# Design review: a minibinder against an archaeal tRNA CCA-pyrophosphorylase

The surface covered by this 94-residue minibinder was a patch of helices, loops and a little strand on tRNA CCA-pyrophosphorylase from a Thermoproteota archaeon. All structures were modelled, and every effect on binding was predicted from those models, not measured.

Target sequence: MSLMELLYPYVNVSLLVVRTTEQGKASMEGKPSELYADAVCCVYMSKADLEKLGVKEGKAVEVSTEAGSVAVVAKVDSELHEGLAYMPVGPWANAVTPVGGEVPPKAIAATVKKTDKKPMDVDKLFSAP

Starting binder: SAGERALLRLLRRYGFSERTRRRSLRIMRKAVRGETEREFYALLYRMGIILQKIIRENPGENVPPLSLAEVMAFFMELERIMVAAWEAERRRAQ

A model of the two together, with the target as the first chain:
């Protein structure tokens, strides 16, 4: 265990991308893009993994894969086992999904850390060098 | 079909090329004829990844830079169009 790991905790998770009931409801509202963004700019994690990070539900985390990194809001799903996480299908999940995978996609190797970056940073989704 | 026309209209509005629109239509047709809801959402997810990568890289596309509101509107409308097409196909198939 390095000093950096003690100062900057992270967890490794197997990340699934799924359509949630919440995003289905938000997509049917039609107009309020903020409701849809709130529904898809998040990651669901186990309570145990969030405790390892020192992050409470509602706070920002950075999800990183070989395809990229995004800042999203952490949410708890009490039925998740430690080491599992899921994100709703949407632009943030897309940004961390490697291209050329199977259909349906396999679980993605990801790391999660606490972050001070603000969620919903659209520049990181698209034209961000 | 009504769903196909709606998808093409959405993609034209955002500046996607004819090649990208044709590719998306092929994915839509496969998705709505899938046997399971799981297969449908997997193909919707793949379409979203492809379109987002095209916006990011902009290879031969005229998609302008998008605000947060425009990104949300695009993906929300894409999902609505695809789900409506899926439901219509299920209704026709009995």
């Amino acid at each position: 265990m390095s000093l950096m790991e003690l100062l900057y905790p992270y967890v490794n998770v197997s990340l699934l991308v799924v359509r949630t009931t919440e995003q289905g409801k938000a997509s049917m509202e039609g107009k309020p893009s903020e409701l849809y963004a709130d529904a898809v700019c998040c990651v669901y994690m186990s309570k145990a993994d969030l405790e390892k990070l020192g992050v409470k539900e509602g706070k920002a985390v950075e999800v990183s894969t070989e395809a990229g990194s995004v800042a999203v809001v952490a949410k708890v799903d009490s039925e998740l086992h430690e080491g599992l996480a899921y994100m709703p299908v949407g632009p943030w999940a897309n940004a961390v999904t490697p291209v050329g995978g199977e259909v349906p996609p396999k679980a993605i190797a990801a790391t999660v850390k606490k972050t001070d970056k603000k969620p919903m940073d659209v520049d990181k989704l698209f034209s961000a060098p | 079909s009504a769903g196909e026309r709606a998808l093409l209209r959405l993609l034209r509005r955002y500046g996607f090329s004819e090649r990208t629109r044709r590719r998306s239509l092929r994915i839509m047709r496969k998705a709505v004829r899938g046997e399971t809801e799981r297969e449908f959402y997997a193909l919707l997810y793949r379409m979203g990844i492809i379109l987002q990568k095209i916006i990011r890289e902009n290879p031969g596309e005229n998609v302008p830079p998008l605000s947060l509101a425009e990104v949300m509107a695009f993906f929300m409308e894409l999902e609505r169009i695809m789900v409506a097409a899926w439901e219509a196909e299920r209704r026709r198939a009995q």

The binder met the target through its helices 3 and 4. Each round mutated the template, meaning the best design so far.

## Round 1: p.Arg46Glu/p.Ile49Leu

In helix 3, binder Arg46 lay against target Val103, and Ile49 against target Asn94 and Thr97. With this pair, predicted binding got better, and the variant became the template.

Both replacements kept those partners, while binder Tyr45 gained target Pro104 and binder Leu43 lost Val103. These small shifts did not explain the gain or single out either mutation.

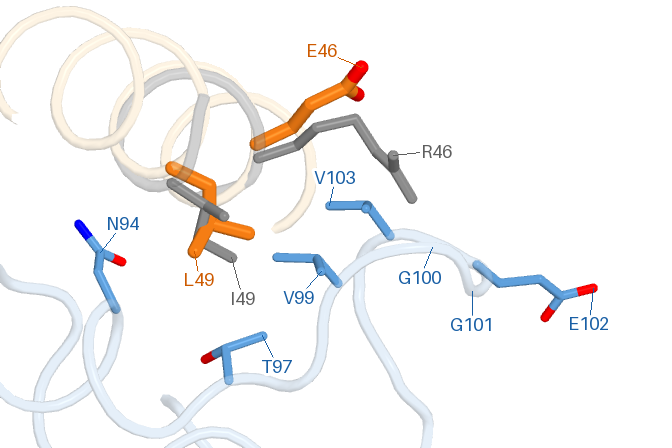
Binder p.Arg46Glu/p.Ile49Leu near target Asn94, Thr97 and Val103, with old side chains gray, new ones orange and target residues blue. Each close-up shows one of several predicted models, with close polar atoms joined by dashes; a bond that most other predictions lack is treated as absent in the text.

## Round 2: p.Tyr45Trp/p.Gln52Phe

In helix 3, binder Tyr45 touched target Val17, Val89, Pro104 and Pro105 and hydrogen-bonded to Thr97. Binder Gln52 touched target Phe126 and hydrogen-bonded to Asn94 and the Pro91 backbone. The mutations made predicted binding far weaker.

No reliable pose emerged. Tryptophan lacks tyrosine's hydroxyl and phenylalanine lacks glutamine's amide, so lost hydrogen bonds were a plausible cause.

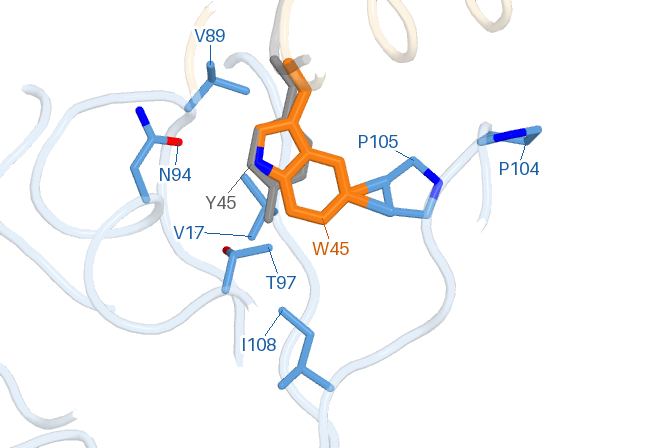
Binder p.Tyr45Trp among target Val17, Val89, Thr97 and Pro104.

## Round 3: p.Tyr45Leu/p.Gly48Ala

Binder Tyr45 was changed along with Gly48, one turn further on, whose backbone hydrogen-bonded to target Asn94. With both in the binder, predicted affinity fell sharply.

The model could not place the variant with confidence. Leucine offered neither ring nor hydroxyl, and alanine's methyl may have crowded a close backbone approach.

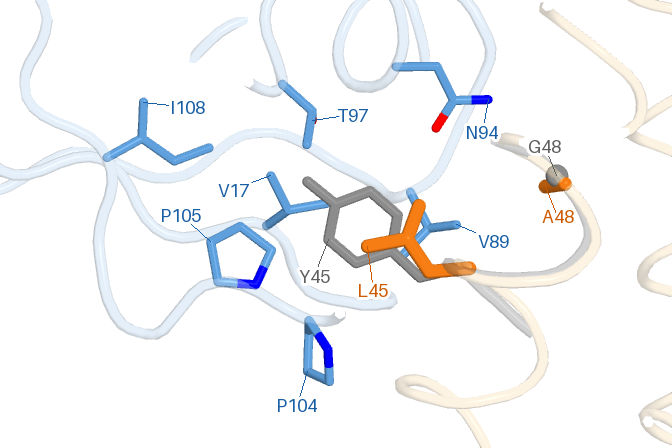
Binder p.Tyr45Leu/p.Gly48Ala, overlaid on the template's pose, near target Val89, Asn94 and Thr97.

## Round 4: p.Leu49Met/p.Leu68Val

Binder Leu49 rested on target Asn94 and Thr97, and Leu68, in helix 4, on target Trp92, Met120 and Val122. Modelled binding strength seemed far lower than the template's.

Met49 kept its partners, but Val68 reached only Val122. Elsewhere, binder Arg80 gained target Met28 and binder Tyr45 lost Pro104. Valine was probably too short for this hydrophobic patch, though it was not tested alone.

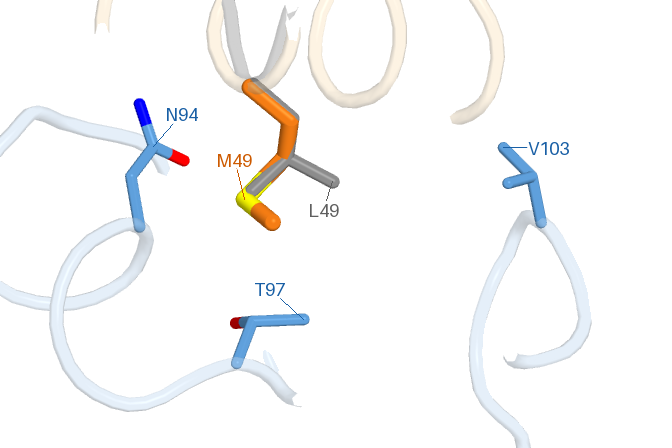
Binder p.Leu49Met beside target Asn94, Thr97 and Val103.

## Round 5: p.Ile55Val/p.Leu68Tyr

Binder Ile55, in helix 3, touched target Phe126, and Leu68 covered the Trp92 patch. Applied to the template, the pair was predicted to be about binding-neutral and was not kept.

Tyr68 held leucine's partners and added target Ala37, suggesting room for a ring. Val55 had no stable contact, and binder Arg56 and Tyr45 lost target Phe126 and Pro105, respectively. Gains and losses may have cancelled.

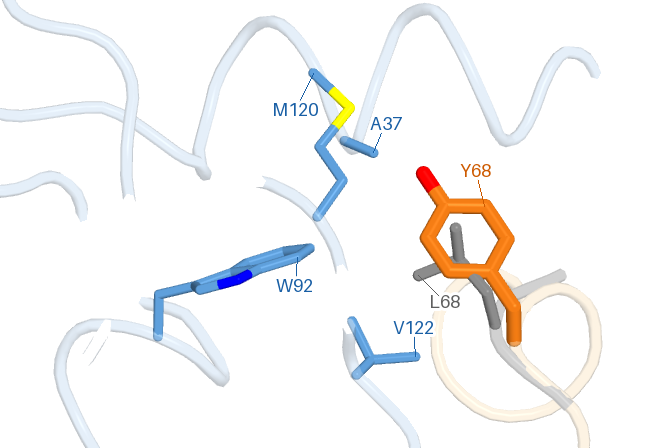
Binder p.Leu68Tyr among target Ala37, Trp92, Met120 and Val122.

## Round 6: p.Leu68Val/p.Phe75Tyr

Binder Leu68 was mutated with Phe75, also in helix 4, which lay on target Pro91 and made a backbone hydrogen bond to Tyr36. By the model's reckoning, this was a much weaker binder than the template.

Val68 again lost Trp92 and Met120. Tyr75 kept Pro91 but not the hydrogen bond, and binder Met76 gained target Ser33. The repeated loss of hydrophobic cover strengthened the case against valine without clearing tyrosine.

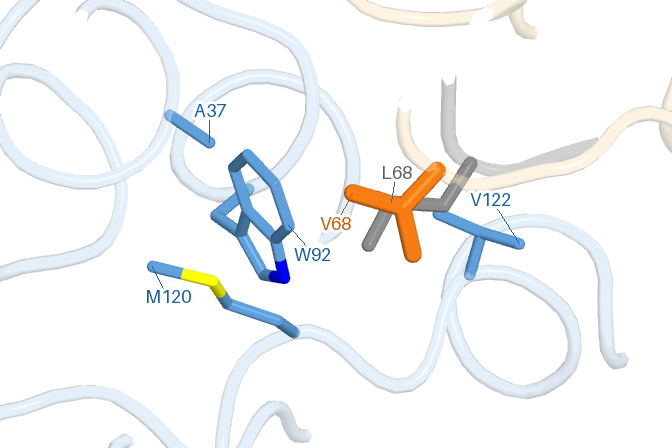
Binder p.Leu68Val near target Trp92, Met120 and Val122.

## Round 7: p.Leu49Tyr/p.Val71Ile

Binder Leu49 touched target Asn94 and Thr97, while Val71, in helix 4, sat against target Pro91, Val122 and Phe126. Here, predicted binding stayed roughly where it was, and so did the template.

Tyr49 added target Val103 and Ile71 added Leu125. Both sites apparently accommodated these larger residues, but more contact brought no clear benefit.

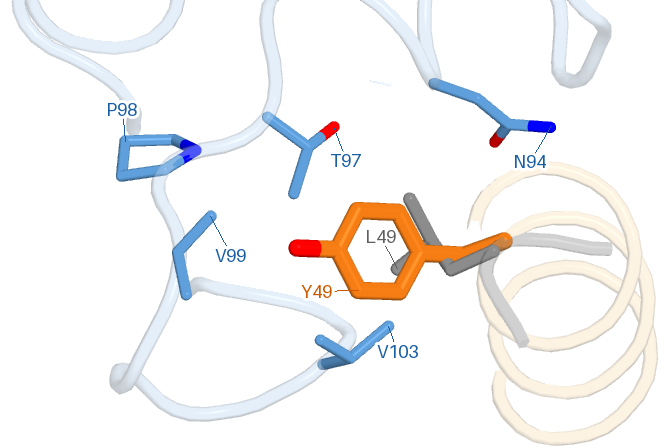
Binder p.Leu49Tyr near target Asn94, Thr97 and Val103.

## Round 8: p.Gly48Thr/p.Gln52Glu

Binder Gly48 and Gln52 both hydrogen-bonded to target Asn94, and Gln52 also bonded to the Pro91 backbone. These mutations made binding much weaker in the prediction.

The pose was uncertain. Threonine may have crowded Asn94, while glutamate, though shaped like glutamine, normally cannot donate a hydrogen bond to a backbone carbonyl.

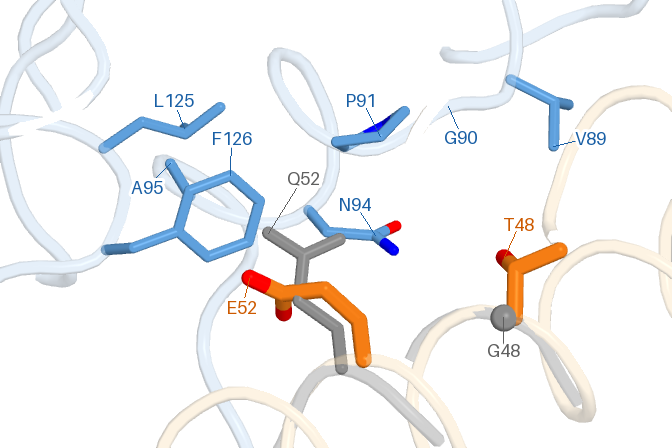
Binder p.Gly48Thr/p.Gln52Glu near target Pro91, Asn94 and Phe126.

## Round 9: p.Tyr45Leu/p.Gln52Met

Binder Tyr45 hydrogen-bonded to target Thr97, and Gln52 to target Pro91 and Asn94. With the two replaced, expected affinity fell steeply.

No dependable arrangement was found. As in round 2, nonpolar bulk seemed a poor substitute for these polar groups.

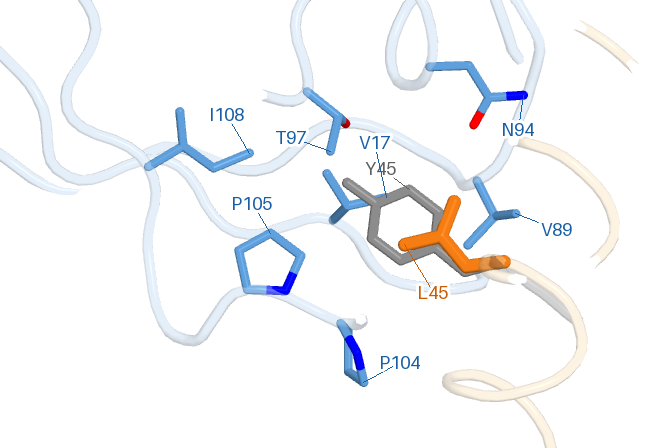
Binder p.Tyr45Leu, overlaid on the template's pose, near target Val17, Val89 and Thr97.

## Round 10: p.Gly48Ala/p.Val71Glu

Binder Gly48 met target Asn94, and Val71 met target Pro91, Val122 and Phe126. The variant's computed binding strength seemed far below the template's.

The binder adopted a different pose, with Ala48 on target Leu3 and Leu7 and Glu71 hydrogen-bonded to target Tyr8. Crowding at position 48, or the cost of burying a charge at 71, may have disfavored the original arrangement.

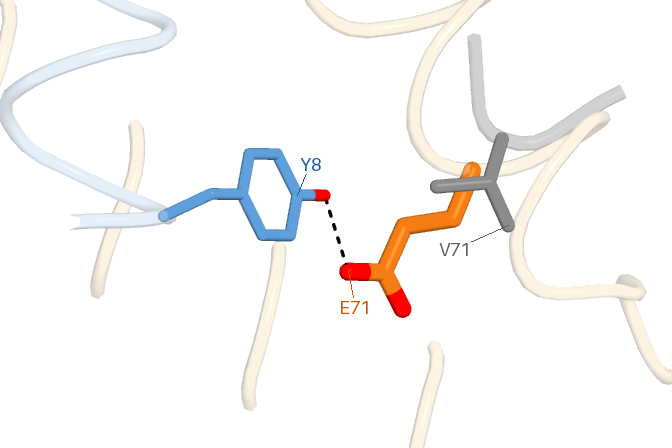
Binder p.Val71Glu beside target Tyr8, with the template overlaid on the variant's pose.

## Round 11: p.Leu66Met/p.Ser67Asp

Binder Leu66 and Ser67, in the loop before helix 4, only grazed target Val122. Applied to the template, the pair favored binding in the model and was carried forward.

Met66 settled against target Phe126, while Asp67 stayed peripheral. Binder Met76 gained target Pro32, and binder Tyr45 lost Pro105. Flexible methionine often fits well against aromatic rings, and aspartate can stabilize the start of a helix, so either could have helped.

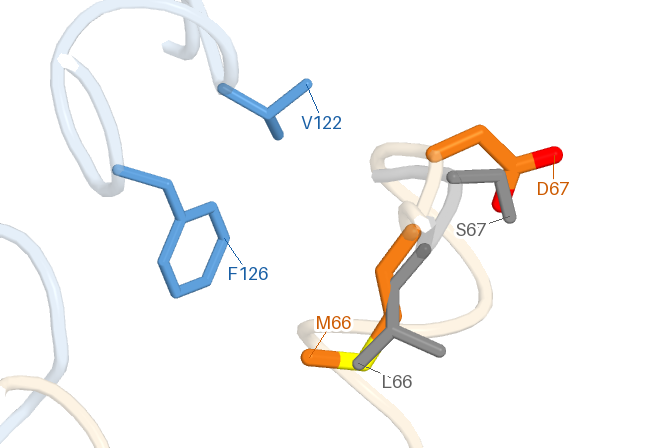
Binder p.Leu66Met/p.Ser67Asp near target Val122 and Phe126.

## Round 12: p.Leu49Asn/p.Val71Phe

Binder Leu49 lay on target Asn94 and Thr97, and Val71 now touched target Pro91 and Phe126. The model judged the variant a far weaker binder than the new template.

Its placement was unreliable. Asparagine probably supplied too little nonpolar surface, or phenylalanine was too bulky for valine's space.

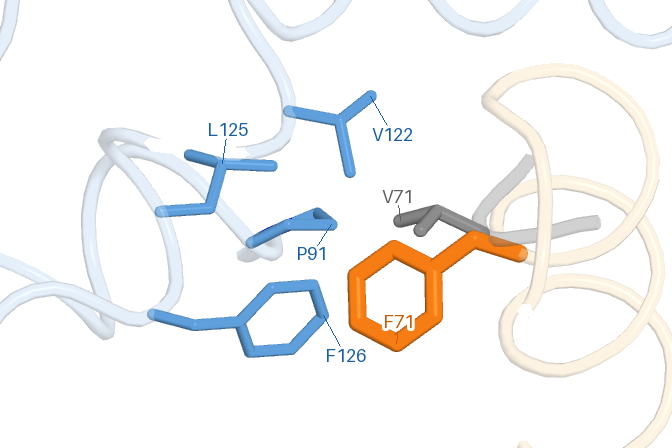
Binder p.Val71Phe near target Pro91, Val122, Leu125 and Phe126.

## Round 13: p.Tyr45Leu/p.Leu68Glu

Binder Tyr45 occupied the site around target Val89 and Thr97, and Leu68 the patch around target Trp92. For this pair, predicted binding got far worse.

The pose changed: Leu45 touched target Leu6 and Leu7, and Glu68 formed a salt bridge with target Lys113. Removing the tyrosine while charging a hydrophobic contact likely undermined both helices' hold.

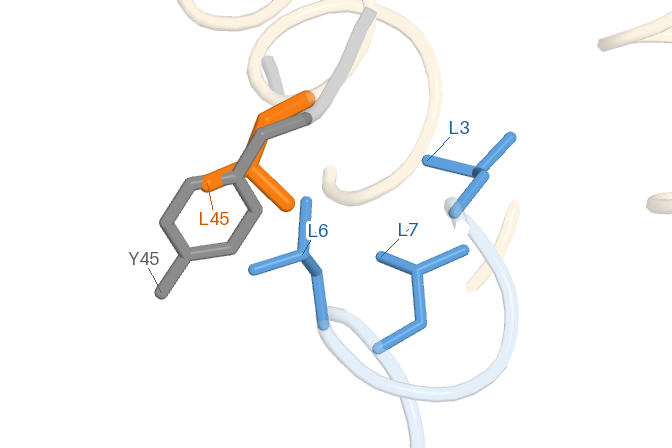
Binder p.Tyr45Leu near target Leu3, Leu6 and Leu7, with the template overlaid on the variant's pose.

## Round 14: p.Leu49Ser/p.Leu68Val

Binder Leu49 covered target Asn94 and Thr97, and Leu68 covered target Trp92, Met120 and Val122. The mutations made modelled binding far weaker.

No convincing pose resulted. Shortening both side chains probably removed too much packing, in line with the earlier Val68 variants.

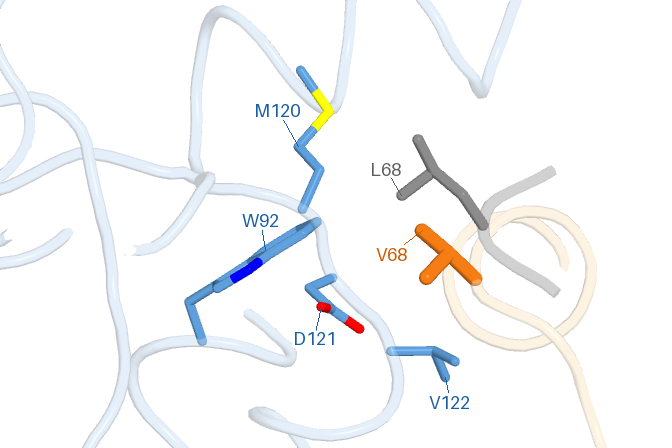
Binder p.Leu68Val beside target Trp92, Met120 and Val122.

## Round 15: p.Val71Met/p.Phe75Trp

Binder Val71 and Phe75 shared target Pro91, with Val71 also touching Phe126 and the Phe75 backbone bonding to Tyr36. With both replaced, predicted affinity fell, and the template stood.

Met71 kept only Phe126, and Trp75 only Pro91. Binder Glu79 lost packing against target Arg19 and Gln23, although binder Glu37 formed a salt bridge with Arg19 and binder Tyr45 regained Pro105. The added bulk may have unseated helix 4.

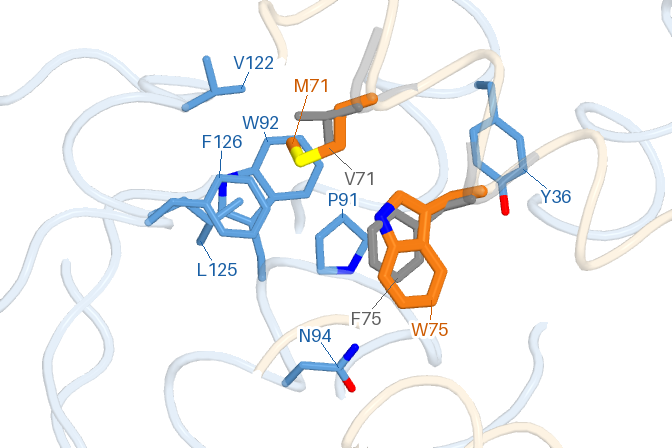
Binder p.Val71Met/p.Phe75Trp near target Tyr36, Pro91 and Phe126.

## Round 16: p.Tyr41Asp/p.Val71Pro

Binder Tyr41, in helix 3, lay against and hydrogen-bonded to target Arg19, while Val71 touched target Pro91 and Phe126. Predicted binding strength seemed about level with the template's, and the pair was not adopted.

Binder Asp41 and Glu37 formed salt bridges with Arg19, and binder Phe40 touched it too. Pro71 exchanged Pro91 for Val122, and helix 4 lost contacts from Leu68 to target Trp92, Phe75 to Tyr36 and Met76 to Pro32. Charge pairing may have offset proline's disturbance of the helix.

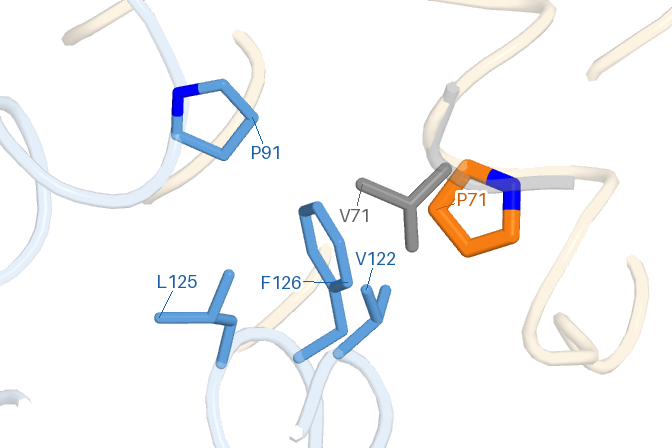
Binder p.Val71Pro near target Pro91, Val122 and Phe126.

## Round 17: p.Glu79Trp/p.Arg80Glu

In helix 4, binder Glu79 formed a salt bridge with target Arg19 and hydrogen bonds with Gln23 and Tyr36. Both it and binder Arg80 touched target Ser27. Applied to the template, the pair strongly disfavored binding in the model.

The complex could not be modelled confidently. Tryptophan probably broke glutamate's polar network, though the charge reversal at position 80 may have contributed.

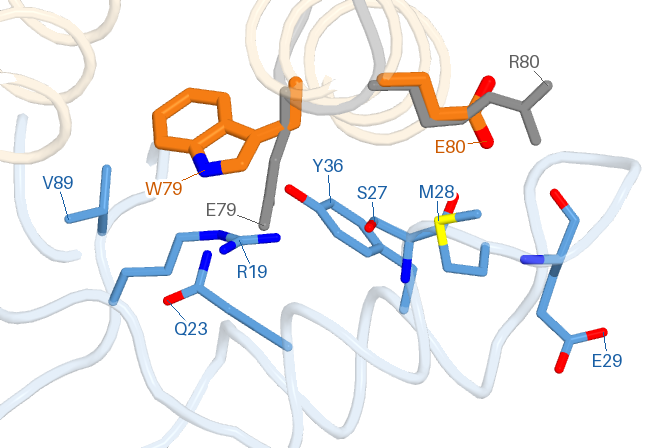
Binder p.Glu79Trp/p.Arg80Glu, overlaid on the template's pose, near target Arg19, Gln23, Ser27 and Tyr36.

## The resulting design

The best design came from round 11 and carried p.Arg46Glu/p.Ile49Leu/p.Leu66Met/p.Ser67Asp. It was predicted to bind far better than the start, with a confidently modelled interface.

Final binder: SAGERALLRLLRRYGFSERTRRRSLRIMRKAVRGETEREFYALLYEMGLILQKIIRENPGENVPPMDLAEVMAFFMELERIMVAAWEAERRRAQ

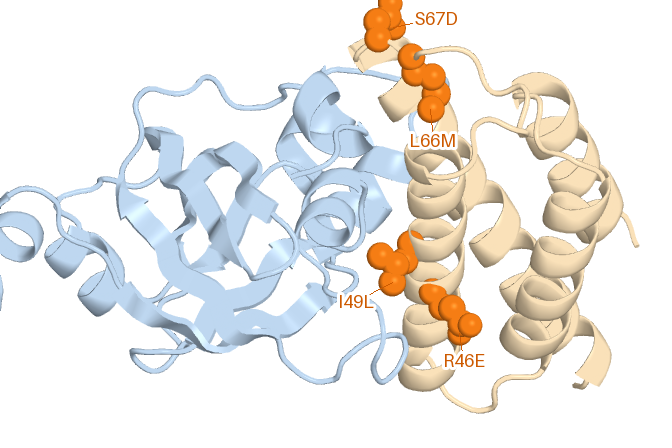
The whole final complex, with the target pale blue, the binder pale orange and side chains differing from the start as orange spheres.

## What this target wants

Because mutations came in pairs, individual preferences remained inferences. On binder helix 3, the predictions favored Tyr45 for packing and hydrogen bonding at target Thr97, Gly48 for a close approach to Asn94, and the Gln52 amide for Asn94 and the Pro91 backbone. Position 49 suited a sizeable residue such as leucine or tyrosine. Glu46 and the loop pair Met66 and Asp67 accompanied predicted gains, with methionine reaching target Phe126.

On helix 4, they favored a hydrophobic side chain at 68 long enough for target Trp92 and Met120, a compact nonpolar one at 71, Phe75 against Pro91, and Glu79 facing Arg19. They argued against replacing binder Tyr45, Gly48 or Gln52, and against small polar residues at 49, valine at 68, acids at 68 or 71, and much added bulk at 71 or 75.